# Designing a minibinder against SarZ

How does a small protein grip a mostly helical surface where greasy leucine and methionine side chains lie among charged and polar ones? It must cover the hydrocarbon without stranding polar groups away from water. That is the problem this site poses on SarZ, an HTH-type transcriptional regulator from Helicobacter.

Target sequence: MIKDKHLGHQIGRVSRNFQAFFINELKAYNLSFEQGVVLLYIEEDSQIYINHIAKELDKNKATISREIQRLIAKGFASKKLAQNDKRTYIFTLTPKGKNASLLLRTKLMQLEALIHEICTQQEIDTCLDVLTRIRLMLEDALLKQSQLA

Starting 94-residue binder: ESFKFEFVGDARAILAVTSSYIALIEAESSSSSSSEIEEAKSNLRRALREAKDLIKRRERRYSSSSTSPSSKKWLKKFIKYQEELYDLIEELLQ

Co-folded model of the target and the binder:
Amino acid sequence: MIKDKHLGHQIGRVSRNFQAFFINELKAYNLSFEQGVVLLYIEEDSQIYINHIAKELDKNKATISREIQRLIAKGFASKKLAQNDKRTYIFTLTPKGKNASLLLRTKLMQLEALIHEICTQQEIDTCLDVLTRIRLMLEDALLKQSQLA
Amino acid sequence: ESFKFEFVGDARAILAVTSSYIALIEAESSSSSSSEIEEAKSNLRRALREAKDLIKRRERRYSSSSTSPSSKKWLKKFIKYQEELYDLIEELLQ
Repeated sequence: MIKDKHLGHQIGRVSRNFQAFFINELKAYNLSFEQGVVLLYIEEDSQIYINHIAKELDKNKATISREIQRLIAKGFASKKLAQNDKRTYIFTLTPKGKNASLLLRTKLMQLEALIHEICTQQEIDTCLDVLTRIRLMLEDALLKQSQLA
Repeated sequence: ESFKFEFVGDARAILAVTSSYIALIEAESSSSSSSEIEEAKSNLRRALREAKDLIKRRERRYSSSSTSPSSKKWLKKFIKYQEELYDLIEELLQ
């Protein structure tokens, strides 16, 4: 079938199924998928800056700030001024946030285990390299598009 | 040649624990009877016991000379996150 050979179509299908894998856990904590991703970034680096999260998710700072404020309002995270830069906030998890992130991280590692049962590490590394090159090419193309508009 | 897949059991165990935990949350948040809540707790305790038994088998296999060629570092993290999750849920059952 022609659509099965189209790279963009397959990327979209995989992405949707990846998100669906976490749907019950996200619902249990009343989290969106994006909020779950942000939560895991905060869990991984307990004093992470908003601009780092924005860069990793390829989103503007205002969008990430809004998701973090929603996490804080729901009791998953808190903020404080960085000791070395009093104009910059850092974010940490509350106990509720740690519990949610533990559930989500465990499910993520479960999925990684399932992938390793059907793919070698070399295949996974090659796939990640290809996806990274495509992402960077698209980021550059989209930047040039916005500069011409 | 079919599976020696340690991870199929882990996937089922995590699902059993998480679905039983969600069922308990739903029972406690609705006007369910005390017998329904106790049944949900019993289901969750059973799922936790089975999941913890699986982790013990993983630890024995990891330390044996016939351990799979998968990343040992990754497996240690996977076991640790599972143990922390199960311990957390057990604490909430108290």

The binder meets the target through helices 1 and 3 and its N-terminal loop. Each round mutates the best binder so far, called the baseline. All structures and binding effects here are computed, not measured.

## Round 1: A11M

We are choosing designs to keep, so should A11M bind worse than the baseline?

Prediction: Yes, worse. In binder helix 1, Ala11 hydrogen-bonds through its backbone to the target's Gln110. With methionine, no reliable binding arrangement emerges. A backbone bond requires close approach, which a long side chain may obstruct.

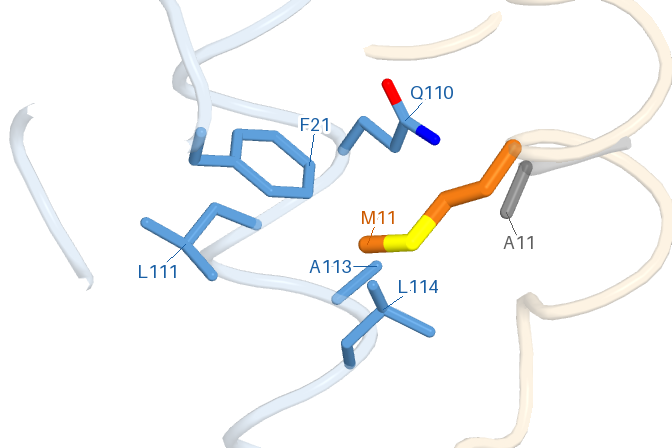
A11M overlaid on the earlier pose near target Gln110, Ala113 and Leu114, with the old side chain gray, the new orange and target residues blue. Dashes in these pictures mark polar contacts in a single prediction; the description keeps to bonds found in a majority of the models.

## Round 2: K77T

How does K77T bind compared with the baseline?

Prediction: More weakly. Lys77, in binder helix 3, only grazes the target's Met109, yet the threonine variant has no dependable pose. So faint a contact explains little, though threonine's branched side chain is generally less comfortable in a helix.

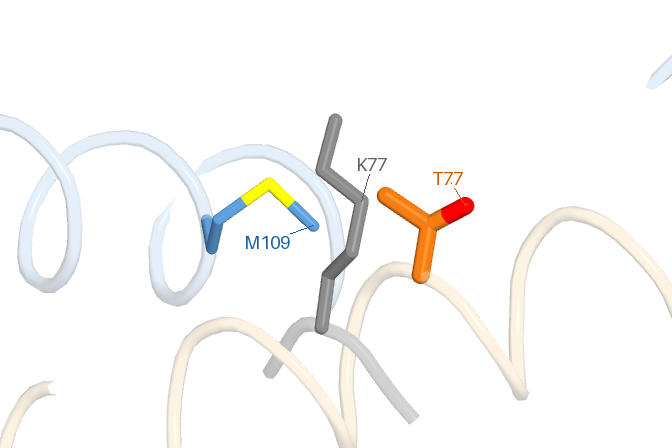
K77T beside target Met109.

## Round 3: F78Y

Does F78Y improve binding?

Prediction: No, it is a regression. Phe78 in binder helix 3 rests against the target's Met109 and Ala113, whereas tyrosine leaves the pose uncertain. Its added hydroxyl may find no hydrogen-bond partner on this nonpolar patch.

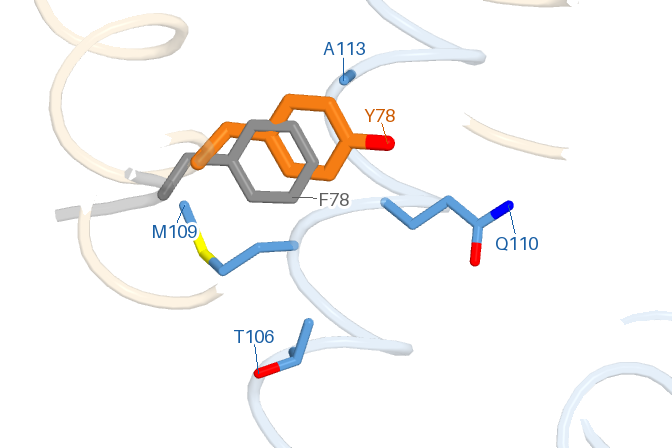
F78Y with target Thr106, Met109, Gln110 and Ala113.

## Round 4: I14F

Does I14F cost us any binding?

Prediction: Yes, binding is lost relative to the baseline. Ile14 in binder helix 1 fits against the target's Thr106 and Gln110. Phenylalanine gives no convincing complex, perhaps because its rigid ring cannot fill the space the same way.

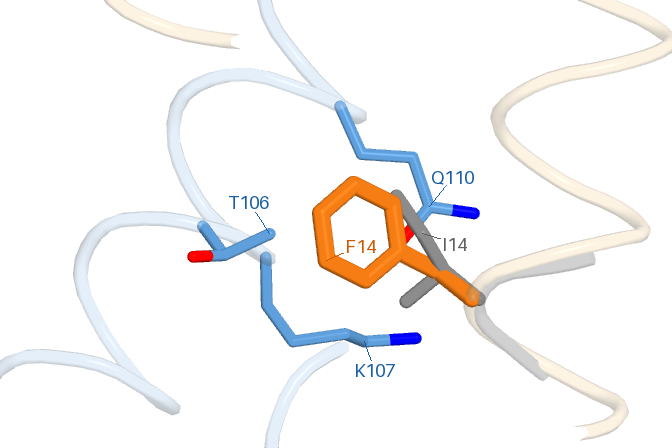
I14F overlaid on the earlier pose near target Thr106, Lys107 and Gln110.

## Round 5: V8G

Would V8G bind less well than the baseline?

Prediction: No, it would bind far better, and it becomes the baseline. Val8 in binder helix 1 merely brushes the target's Glu117, but Gly8 hydrogen-bonds to it through the backbone. The binder's Lys4 also gains contact with target Ile118 and Cys119, and a hydrogen bond to the Ile118 backbone.

In exchange, binder Phe7 loses its backbone bond to Glu117, and binder Trp74 leaves target Ala113. Removing the side chain plausibly lets the helix and adjoining loop settle closer to the target.

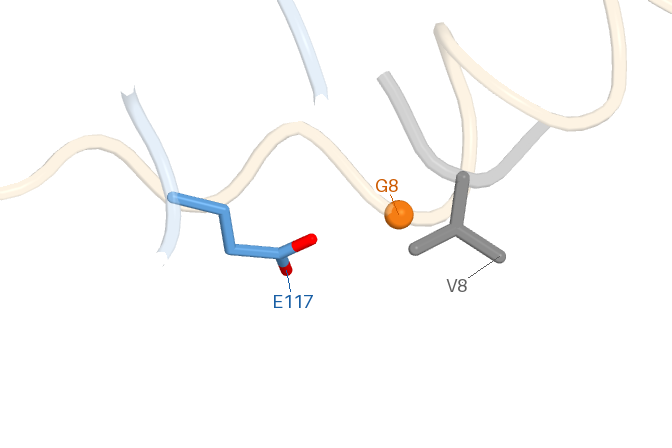
V8G beside target Glu117.

## Round 6: I25V

Should we expect I25V to bind worse than the baseline?

Prediction: Yes, far worse. Both isoleucine and valine at this helix 1 position touch the target's Tyr29. Farther away, binder Lys4 loses target Cys119, and binder Phe5 loses its contact and backbone bond with target His116, which binder Phe3 now touches. One missing carbon may shift how the whole binder sits.

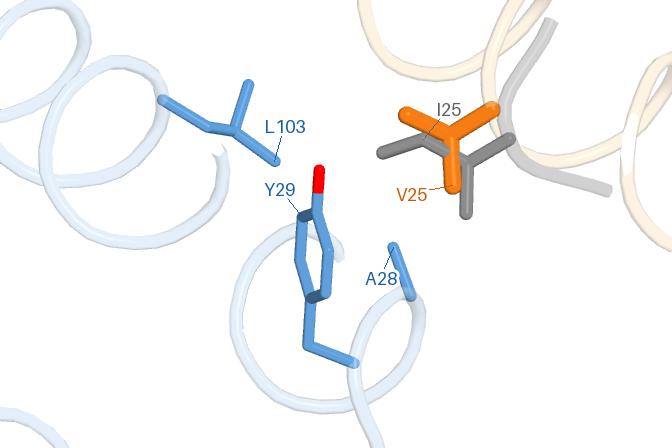
I25V with target Ala28, Tyr29 and Leu103.

## Round 7: E1M

How does the binding of E1M compare with the baseline?

Prediction: It is about the same, so Glu1 stays. This terminal binder residue bonds through its backbone to the target's Thr120 and touches Gln121 and Gln122; methionine makes no lasting contact. New contacts may compensate: binder Lys4, Trp74 and Tyr81 meet target Glu117, Gln121 and Met109, respectively.

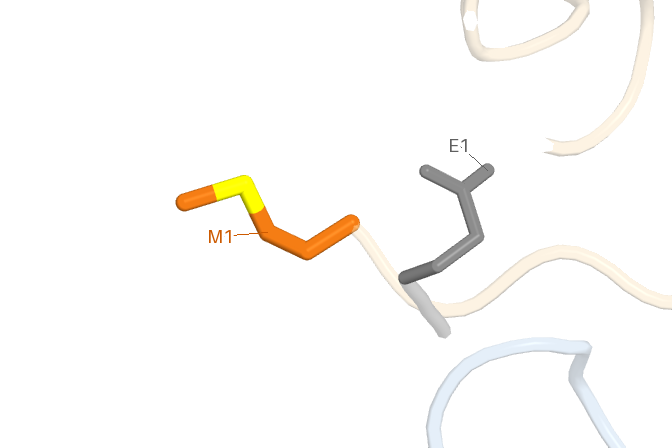
E1M, with the old binder overlaid on the new pose and no target residue near enough to draw.

## Round 8: I14V

Is I14V an improvement in binding?

Prediction: No, it is a large regression. The binder's Val14 still reaches target Thr106 and Gln110 but loses Met109, which Ile14 touches in this baseline. Binder Lys4 and Phe5 lose their hydrogen bonds, and binder Thr18 leaves Thr106, although binder Trp74 gains contacts. With both phenylalanine and valine faring worse, this spot seems to need isoleucine's particular size and shape.

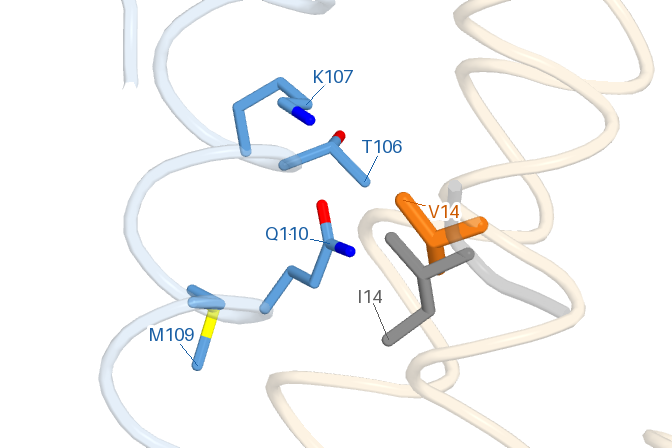
I14V with target Thr106, Lys107, Met109 and Gln110.

## Round 9: S71D

Does S71D cost us anything in binding?

Prediction: No, binding holds about level, and Ser71 stays. This serine in binder helix 3 has no stable partner, while aspartate hydrogen-bonds to the backbone of target Gln121. Binder Trp74 also gains a bond to target Glu112, but binder Lys4 lets go of target Ile118 and Cys119. Gains and losses apparently cancel.

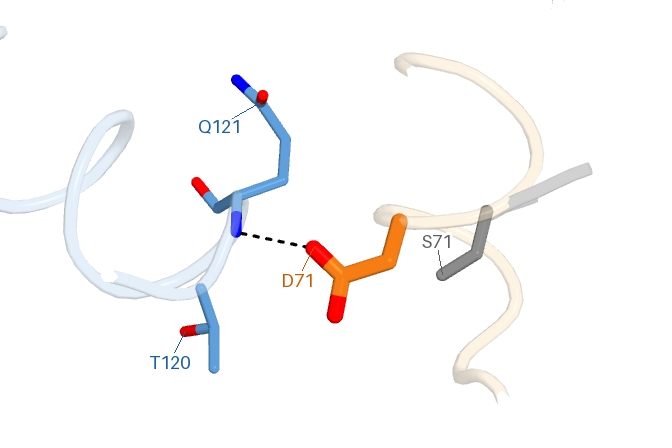
S71D with target Thr120 and Gln121.

## Round 10: I25D

Would I25D bind less well than the baseline?

Prediction: Yes, far less well. Aspartate replaces the binder's hydrophobic contact with target Tyr29 by a charge that is costly to bury, and no trustworthy pose remains. Since valine also fares badly, position 25 probably needs both nonpolar character and sufficient reach.

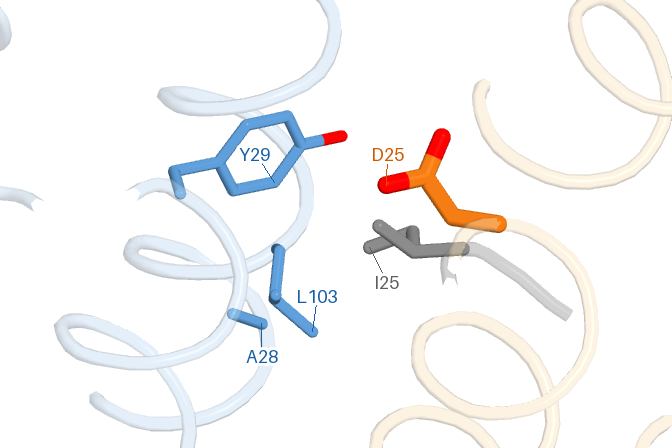
I25D overlaid on the earlier pose near target Ala28, Tyr29 and Leu103.

## Round 11: E6Q

As we decide what to keep, should E6Q bind worse than the baseline?

Prediction: No, about the same, and Glu6 stays. Glutamate and glutamine at this binder loop position both just skim the target's Glu117. Removing a negative charge near another might seem helpful, but they probably interact too little to matter.

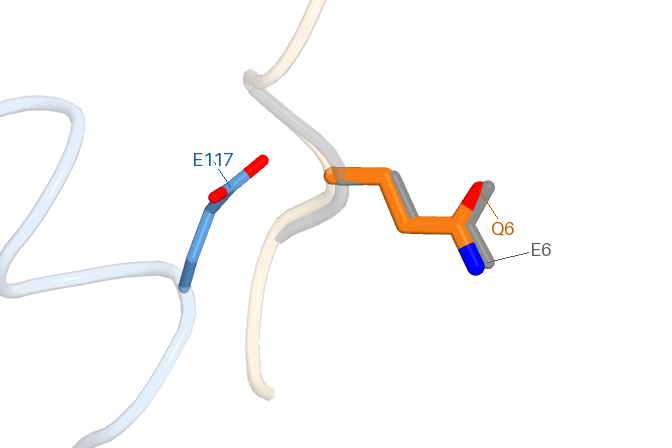
E6Q beside target Glu117.

## Round 12: F5R

How does F5R bind relative to the baseline?

Prediction: More weakly. Phe5 in the binder's loop lies against the target's His116, and their backbones share a hydrogen bond. Arginine only grazes His116 and the target's Glu117, forming no salt bridge. Binder Lys4 also loses its bond to target Ile118 and contact with Cys119, although binder Tyr81 gains target Met109. The phenyl ring may help hold the loop in place.

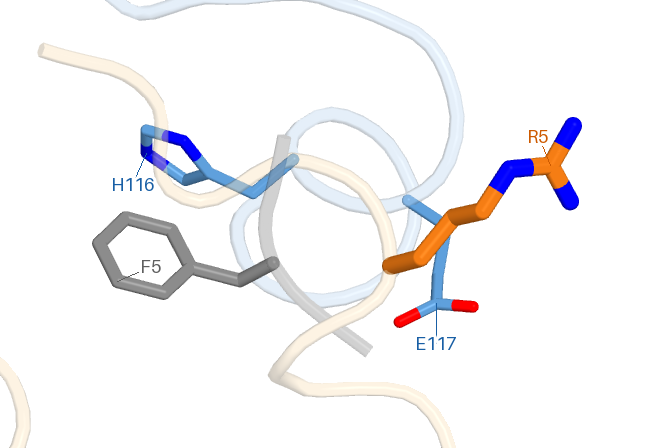
F5R with target His116 and Glu117.

## Round 13: Y86R

Does Y86R represent an improvement in binding?

Prediction: No, a large regression. Tyr86 in binder helix 3 leans on the target's Met109. Arginine makes no persistent contact, and the binder adopts a different pose. A flexible, charged side chain is probably a poor substitute for a ring against methionine.

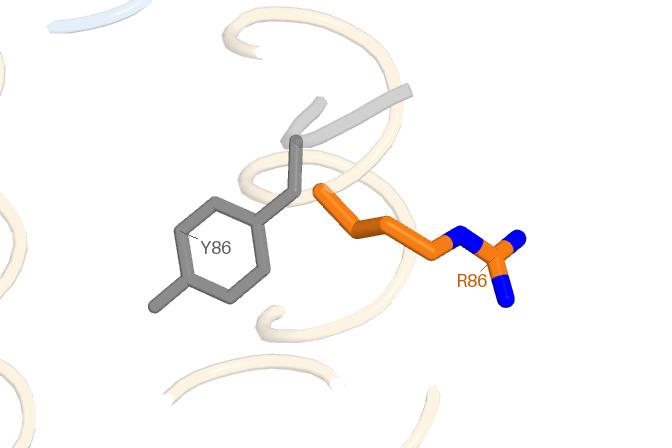
Y86R, with the old binder overlaid on the new pose and no target residue close enough to draw.

## Round 14: L15K

Does L15K cost us binding?

Prediction: Yes, a great deal. Leu15 in binder helix 1 has only glancing contact with the target's Lys107 and Gln110, yet lysine leaves no credible pose. Repulsion from Lys107 or disturbed packing within the binder could be responsible; the contacts alone cannot say.

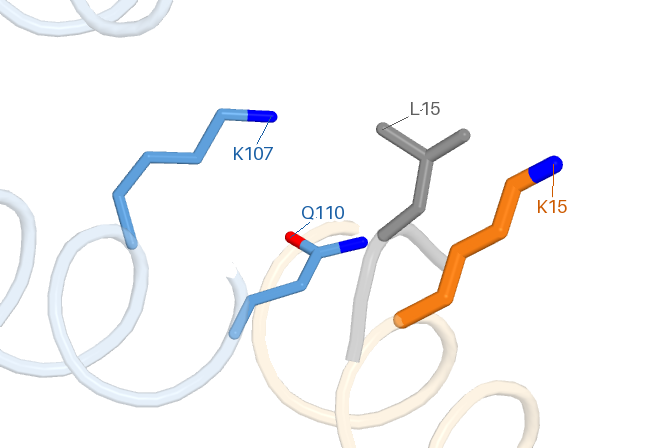
L15K with target Lys107 and Gln110.

## Round 15: Y21M

Would Y21M bind less well than the baseline?

Prediction: No, it would bind better, and it becomes the baseline. Tyr21 in binder helix 1 contacts the target's Leu102 and Leu103 and hydrogen-bonds to the backbone of target Asn99. Methionine gives up that bond but keeps both leucines.

Meanwhile, binder Leu92 gains contact with Leu102, and binder Phe7 settles against target Glu117, recovering its backbone bond. A flexible nonpolar chain may fit the leucines well enough to outweigh the lost hydrogen bond.

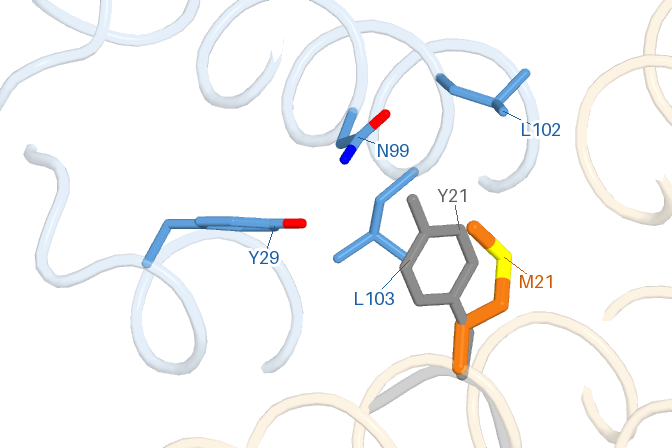
Y21M with target Tyr29, Asn99, Leu102 and Leu103.

## Round 16: Y81K

Should we expect Y81K to bind worse than the baseline?

Prediction: No, about the same, so Tyr81 stays. In this baseline, that helix 3 tyrosine lightly touches the target's Arg105 and Met109. Lysine lies along Met109 and forms a salt bridge with target Glu112, while binder Phe7 loses packing against target Glu117. An exposed salt bridge often gains little, because water already satisfies both charges.

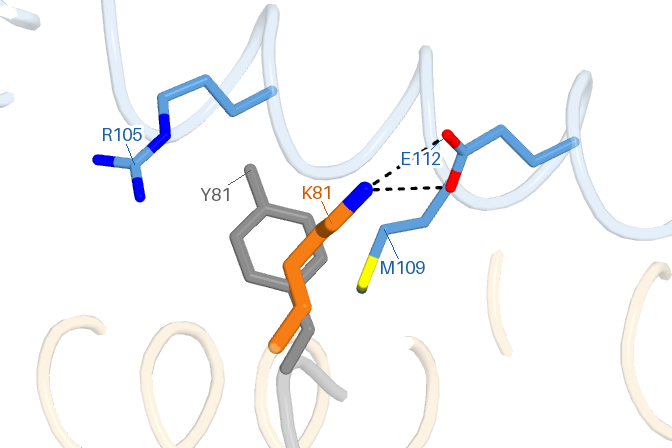
Y81K with target Arg105, Met109 and Glu112.

## What does SarZ want from a binder?

The best design carries V8G+Y21M and is predicted to bind far better than the starting binder, with a confidently modelled interface.

Final binder: ESFKFEFGGDARAILAVTSSMIALIEAESSSSSSSEIEEAKSNLRRALREAKDLIKRRERRYSSSSTSPSSKKWLKKFIKYQEELYDLIEELLQ

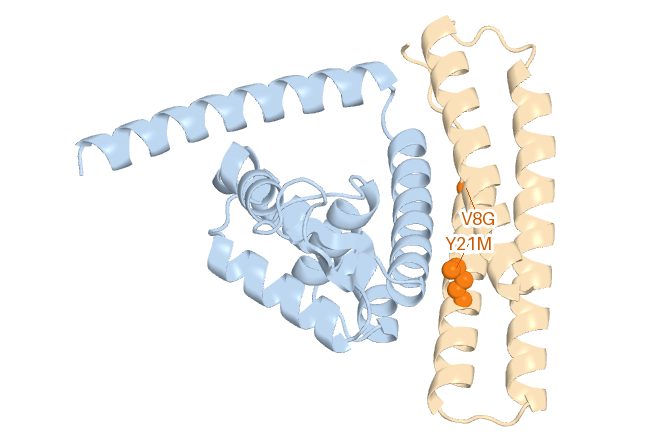
The final complex, with the target pale blue, the binder pale orange and side chains changed from the start as orange spheres.

Along binder helix 1, the predictions favor small residues where the backbone bonds to the target: Gly8 at Glu117 and Ala11 at Gln110. Farther along, they favor closely fitted nonpolar side chains: Ile14 against target Thr106, Met109 and Gln110, Met21 against Leu102 and Leu103, and Ile25 against Tyr29.

They also favor the binder's aromatic Phe78 and Tyr86 around target Met109, and a loop held by binder Phe5 at target His116 and binder Lys4 at target Ile118. Binder positions 1, 6, 71 and 81 tolerate the substitutions tried, with no predicted gain.

The predictions argue against bulk at binder position 11, resizing Ile14, shortening Ile25, a hydroxyl on Phe78, threonine at 77, and the charges tried at 5, 15, 25 and 86. Overall, they favor close backbone approach and well-fitted hydrophobic packing over extra polar side-chain contacts at the rim.